Side-chain replacements in a minibinder against a wheat jacalin-type lectin domain

The starting design was a helical minibinder of 94 residues, modelled with its first helix lying across strands and loops of a jacalin-type lectin domain-containing protein from Triticum. All structures and binding outcomes reported here were computed, and none was measured.

Target sequence: MSKPVKIGPWGGDGGEPRDIEYTPFALVGVAVRSGDAINGVRFTYVDTSGNLHEEEWGGSEAEKFEELLLQELEYVEEISGTYGSPPESYVTSLELVTNKGRTIRGGTAGSGGSFNVPLVSARIIGFFGAAGTTYIDSFGIYVGFAA

Starting binder sequence: DLVPYFLFRFYKLAKYIMKEMSKLLSKKEQKEVAKEMKKAAEDFSKKLQEINAAGKNVEEEMEKARQEAIKTLIDIIKEFGVEKVIEKVYKFLQ

Predicted starting complex, target first:
Amino acid sequence: MSKPVKIGPWGGDGGEPRDIEYTPFALVGVAVRSGDAINGVRFTYVDTSGNLHEEEWGGSEAEKFEELLLQELEYVEEISGTYGSPPESYVTSLELVTNKGRTIRGGTAGSGGSFNVPLVSARIIGFFGAAGTTYIDSFGIYVGFAA
Amino acid sequence: DLVPYFLFRFYKLAKYIMKEMSKLLSKKEQKEVAKEMKKAAEDFSKKLQEINAAGKNVEEEMEKARQEAIKTLIDIIKEFGVEKVIEKVYKFLQ
């Protein structure tokens, strides 16, 4: 397995840094809490030693909760989203797409900018960024290359 | 590295099974299932580490261990009387 590559983050400069402590090997599941923006994320990954870890960032209150528990031979191959302009400099929408065509999405389009990362022969295996008590301020991905 | 490869696949299956069983079980039963599944994962991890350390026919032996671990998960489903979840296990593995 190739070493992970970090791409991003996208969003604003607010919040506190959020990152994972261990080198990710594979994503097991991801969840997004959202309303008019992305309030929080939760994800589970396995590190390169085989240990399972869970992270939960951002706010715990949200109007919508979307969860994607990855199936056998399923991995996340695309991320897209938007972020706002000051003073709303946080992630406003997010979409994750798997190789099997499943998606989770949340939030509403922002005016600050957008991002879209479709991967070829690679998969999203973890995340980083920044978050506060209500929002995900910025969001980035760890990418692992398929063998 | 084969150890994390086999563990992440087992964890995906185990979380799926827990979600499906939770639809059919009481909160008390959900707690009991989670405890048994955690033990199954720990036993599987230990077996994988032993196979890795032995260094002989590693992939084949790990696949055998995975099949035994899946059987343990199926036994847990049967223990709690929710056997319709077993068909979902086989669909997940396809």

Along helix 1, binder P4, Y5 and F8 surrounded target F25, with F8 also reaching A26 and V46. Binder L7 lay against target G50, Y11 against V46 and L52, K12 and K15 against V28, and K19 against L69. Target E72 formed salt bridges with binder R9 and R66, while binder F92, in helix 4, rested on target Q71 and E72. Each variant was compared with the reference, meaning the best design up to that point.

1. E60K, in helix 3, was predicted to be neutral. Neither glutamate nor lysine made a lasting contact with the target, which probably explains why reversing the charge mattered little, although binder K12 gained packing against target Q71. The starting design remained the reference.

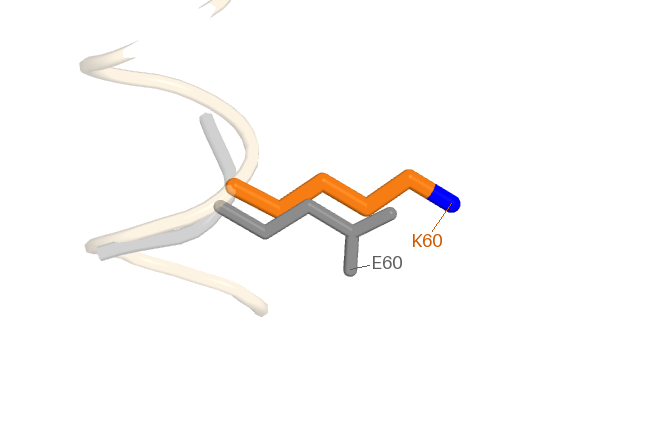
E60K, with the old side chain gray and the new one orange; target residues, blue in close-ups, are too distant to appear here. Throughout, dashed lines are the polar contacts of just the one model drawn; the discussion ignores those that don't recur across predictions.

2. K12L, in helix 1, made the design more likely to bind, by the model. Leucine kept the lysine's packing against target V28 and L70 but gave up its hydrogen bond to the Q71 backbone. Binder F8 also gained contact with target V28, while binder Y11 lost target V46. A nonpolar side chain plausibly suited this hydrophobic patch better than a charged one. The variant became the reference.

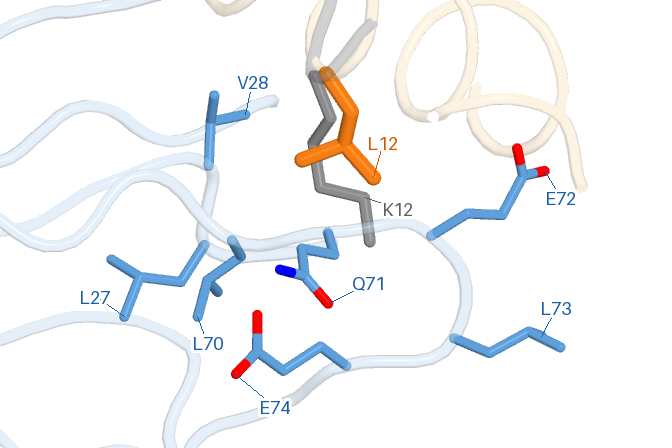
K12L beside target V28, L70, Q71 and their neighbours.

3. R66Y, in helix 3, was expected neither to help nor to hurt. The salt bridge to target E72 gave way to a glancing tyrosine contact, and binder Y11 regained target V46. This bridge therefore appeared dispensable, but the replacement was not kept.

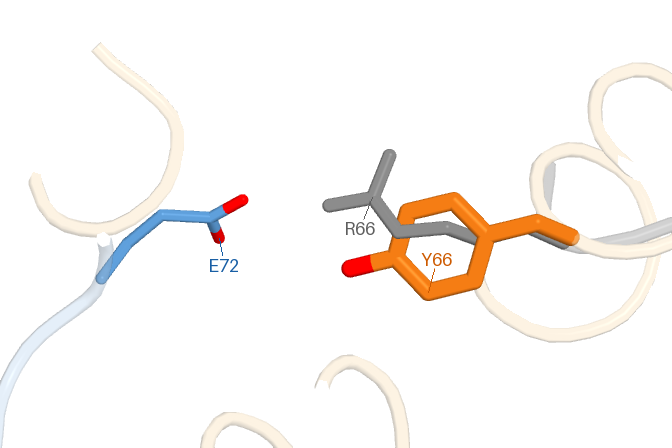
R66Y beside target E72.

4. The predicted effect of F8V, in helix 1, was strongly negative. Phenylalanine had spanned target F25, A26, V28 and V46, whereas the variant could not be placed reliably on the target. A short, beta-branched valine may cover less surface and suit a helix poorly, but there were no dependable new contacts to confirm this. F8 was retained.

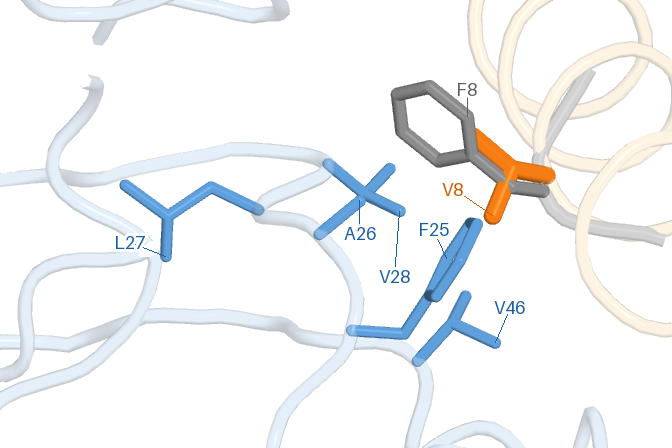
F8V with target F25, A26, L27, V28 and V46.

5. Y5F, in helix 1, was predicted to be deleterious. Tyrosine had lain against target F25, but phenylalanine only grazed it. The hydroxyl may have helped position the ring, although no hydrogen bond from it to the target was seen. The reference kept Y5.

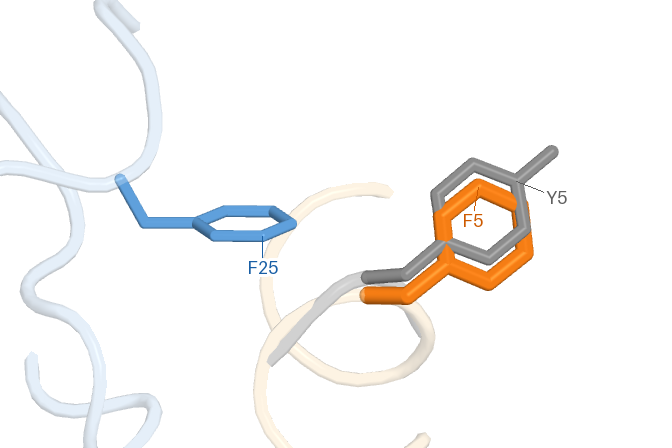
Y5F beside target F25.

6. With L7M+K15M, both in helix 1, the design was much more likely to bind, by the model. M7 lay against target G50 as leucine had, while M15 kept the contact with target V28 and extended to L69. Wider nonpolar coverage by a flexible methionine offered a possible explanation, but neither replacement was tested alone. Both joined K12L in the new reference.

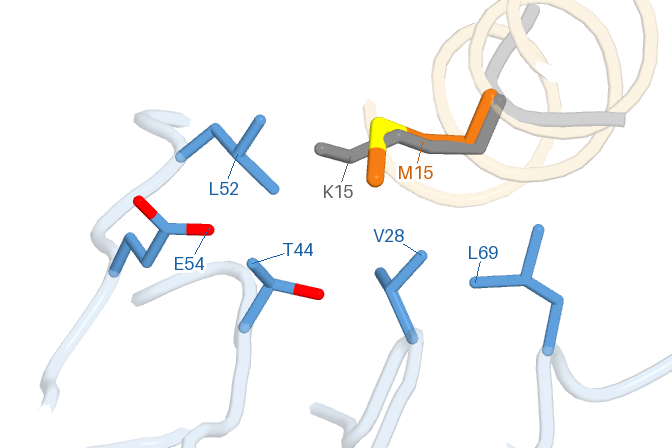
K15M with target V28, T44, L52, E54 and L69.

7. L12K, a return to the starting residue, was expected to hurt. In this reference, leucine touched target V28, L70 and E72. Lysine kept L70, lay against Q71 and hydrogen-bonded to its backbone, but lost V28 and E72. The polar contact apparently did not make up for the leucine's packing, and L12 stayed.

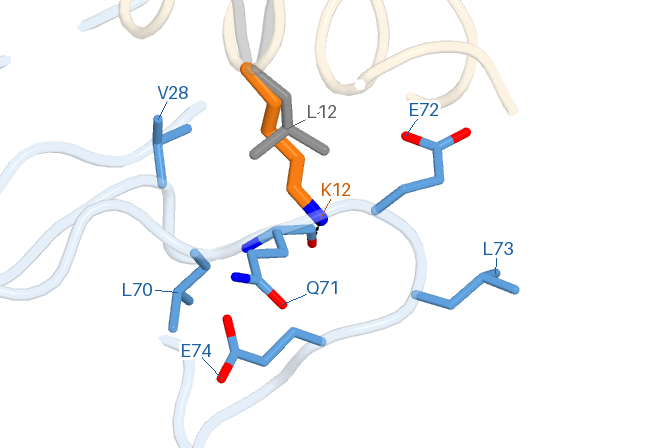
L12K with target V28 and residues L70 to E74.

8. F8A had a negative predicted effect and was not kept. Alanine reached only target V46, giving up the ring's contacts with F25, A26 and V28. In this background, leaving that nonpolar surface uncovered was the likely cost.

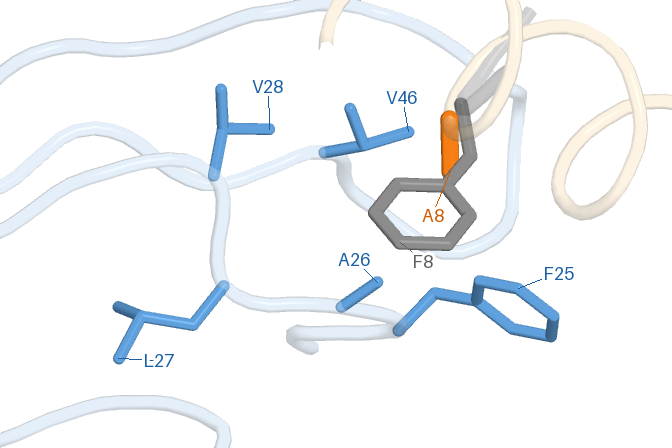
F8A facing target F25, A26, L27, V28 and V46.

9. Y11K, in helix 1, was predicted to be strongly deleterious. Tyrosine had covered target V46 and L52, and with lysine the model found no reliable binding arrangement. Putting a charged chain in place of a broad ring over these hydrophobic strand residues was probably unfavorable. Y11 was retained.

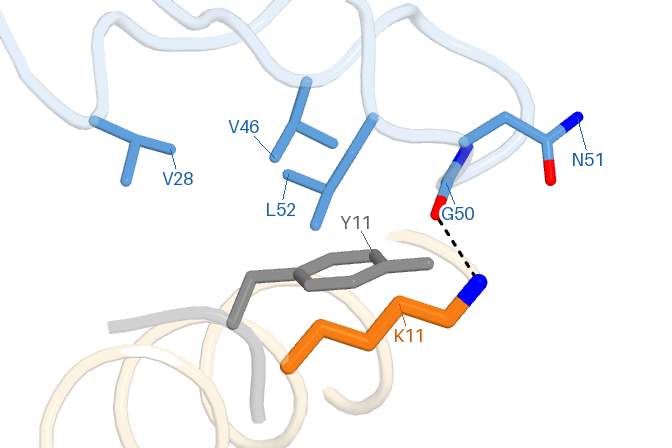
Y11K with target V28, V46, G50, N51 and L52.

10. M7E+L12F left the design far less likely to bind, by the model. M7 had touched target G50, and L12 target V28, L70 and E72, but the variant's position on the target was uncertain. Glutamate might have buried an unpaired charge, or phenylalanine might have crowded its site. The effects could not be separated, and neither replacement was kept.

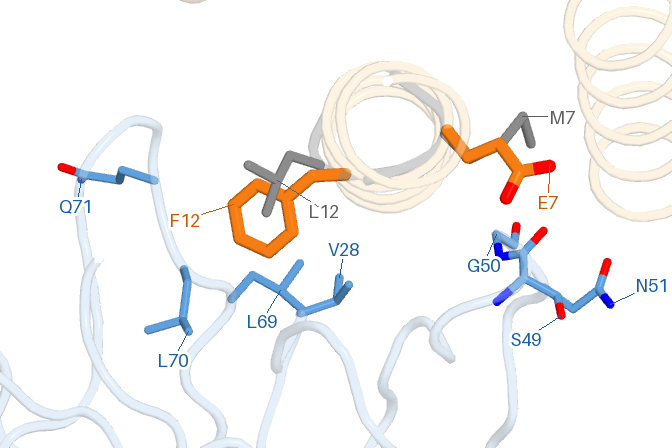
M7E+L12F superimposed on the reference pose, with target residues including V28, G50 and L70.

11. M15Q was predicted to be neutral. Glutamine preserved the packing against target V28 and L69 and added hydrogen bonds to the backbone of V28 and L70. These bonds may only have repaid the cost of removing water from the amide. The reference kept M15.

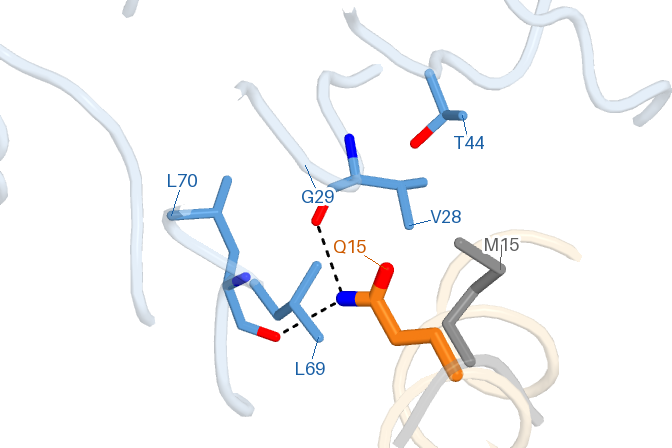
M15Q with target V28, G29, T44, L69 and L70.

12. Y11Q was expected to hurt considerably. Glutamine still touched target V46 and L52, and binder M15 gained contact with target L52, so the contacts alone did not explain the decline. Together with Y11K, the result suggested a need for the broad aromatic surface of tyrosine, which was retained.

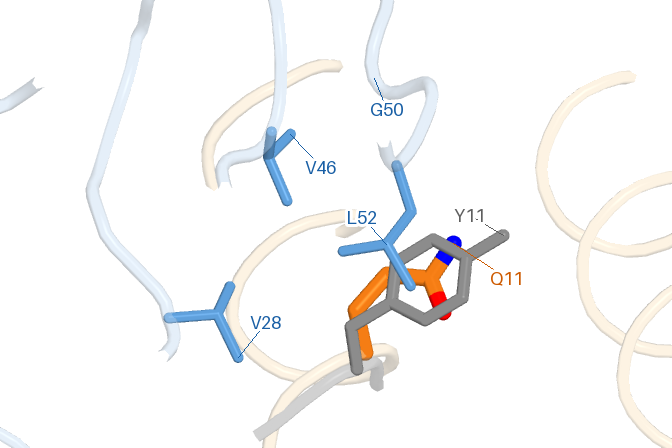
Y11Q with target V28, V46, G50 and L52.

13. For F8Y, the predicted effect was positive. Tyrosine kept the aromatic packing against target F25, A26 and V46 but no longer touched V28. Its hydroxyl made no evident hydrogen bond to the target, leaving the gain unexplained by the contacts. F8Y was carried forward with L7M+K12L+K15M as the reference.

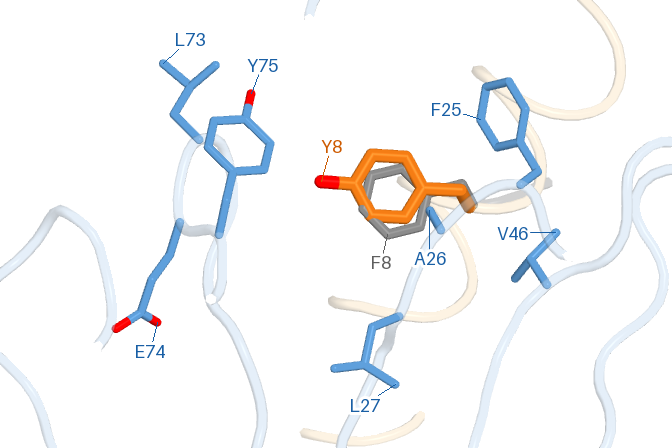
F8Y among target residues including F25, A26, L27, V46 and Y75.

14. L12K+Y16I, both in helix 1, left the design about as likely to bind, by the model. K12 kept target V28 and L70, lost E72, and hydrogen-bonded to the backbone of Q71 and E74. I16 settled against target L69, which tyrosine had only brushed. These gains and losses may have balanced, and the reference was unchanged.

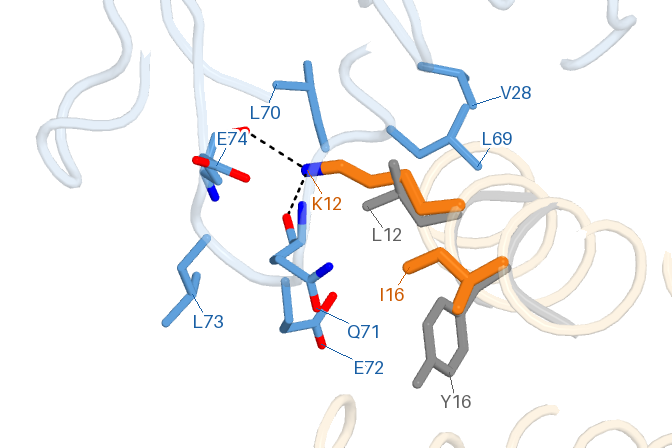
L12K+Y16I with target V28 and residues L69 to E74.

15. L12K alone was predicted to be deleterious. Lysine again bonded to the backbone of target Q71 and E74 and lay against L70 and Q71, but lost the leucine's contacts with V28 and E72. Binder M15 gained target T44. Comparison with variant 14 suggested that Y16I had offset the cost of lysine there. L12 was retained.

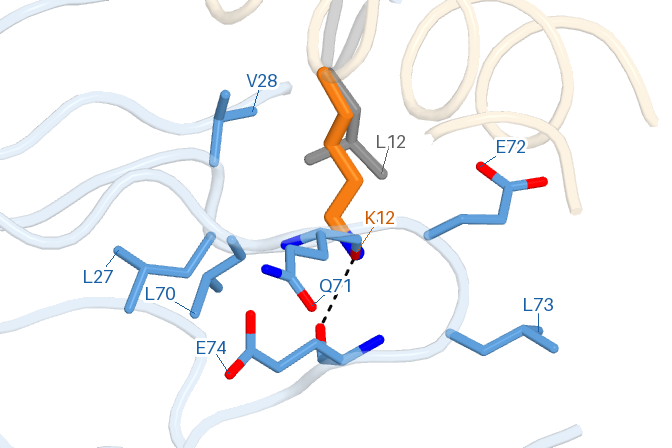
L12K with target L27, V28 and residues L70 to E74.

16. The predicted effect of Y8A+L12K was neutral. A8 touched only target V46, losing F25 and A26. K12 kept the leucine's contacts with target V28, L70 and E72 while bonding to the backbone of Q71 and E74. Since F8A and L12K had each been unfavorable separately, the positions appeared to be coupled, with alanine perhaps letting lysine fit better. The pair was not adopted.

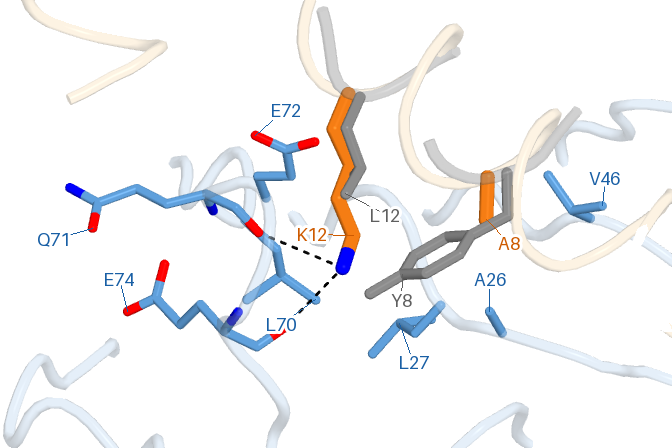
Y8A+L12K among target residues including A26, V46, L70, Q71 and E74.

17. R9H, in helix 1, made the design less likely to bind, by the model. The salt bridge to target E72 became a hydrogen bond, while binder Y5 lost target F25 and binder M15 lost target V28. The shorter, mostly uncharged histidine probably anchored the helix less well, and R9 stayed.

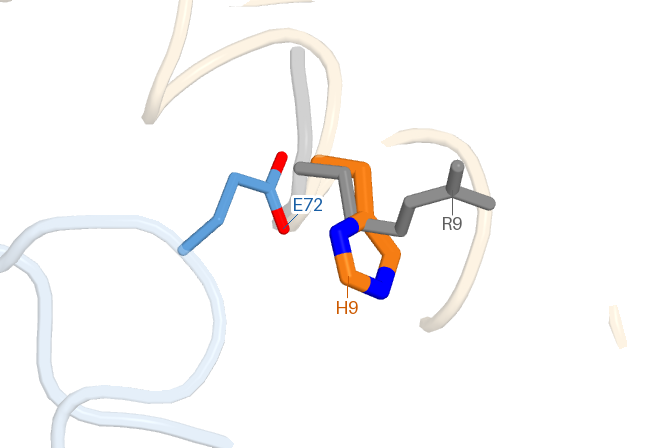
R9H beside target E72.

18. R9N was expected to hurt. Asparagine scarcely reached target E72, and binder L12 also lost contact with that residue. Binder Y8 gained packing against target L27 and V28 and a hydrogen bond to the L27 backbone, but these apparently did not compensate for the missing salt bridge. R9 was retained.

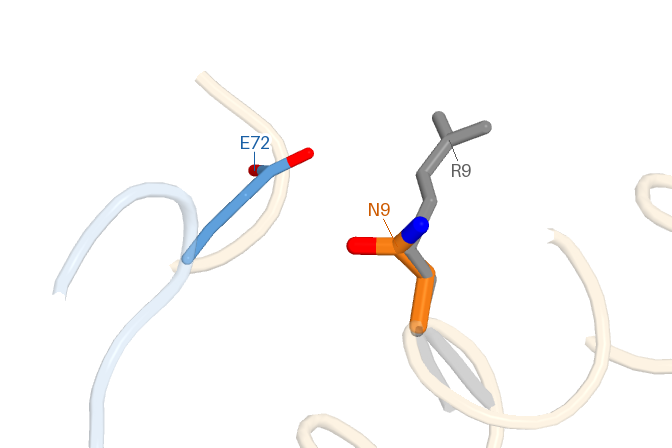
R9N beside target E72.

The best design overall was variant 13, carrying L7M+F8Y+K12L+K15M. By the model, it was far more likely to bind than the starting design, and its interface was predicted with confidence.

Final binder sequence: DLVPYFMYRFYLLAMYIMKEMSKLLSKKEQKEVAKEMKKAAEDFSKKLQEINAAGKNVEEEMEKARQEAIKTLIDIIKEFGVEKVIEKVYKFLQ

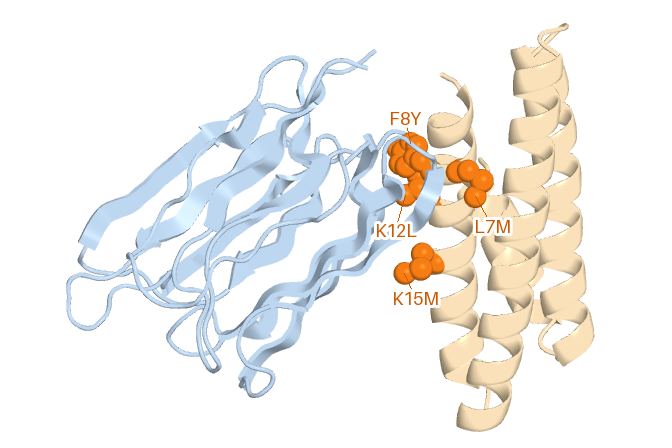
The final complex, with the target pale blue, the binder pale orange and the side chains of L7M+F8Y+K12L+K15M as orange spheres.

Overall, the predictions favored a helix presenting a largely nonpolar face to target F25, A26, V28, V46, L52 and L70. They favored tyrosine at binder position 11 over target V46 and L52, at position 8 over F25, A26 and V46, and at position 5 against F25. Leucine was preferred at binder position 12, against target V28 and L70. Methionines at binder positions 7 and 15 were favored as a pair, although glutamine served about equally at 15. Binder position 9 appeared to need arginine's reach and charge to pair with target E72, whereas the replacements at positions 60 and 66 made little difference. Binder P4, F92 and K19, which formed a salt bridge with target E67 in the final design, also lay in the interface but were never varied.

The predictions most strongly disfavored lysine or glutamine at binder position 11, valine at 8, and M7E+L12F. They also disfavored phenylalanine at 5 and histidine or asparagine at 9. Alanine at 8 and lysine at 12 were tolerated only in particular combinations. Against this target, trading nonpolar side chains for polar ones that hydrogen-bonded to its backbone was at best neutral for predicted binding.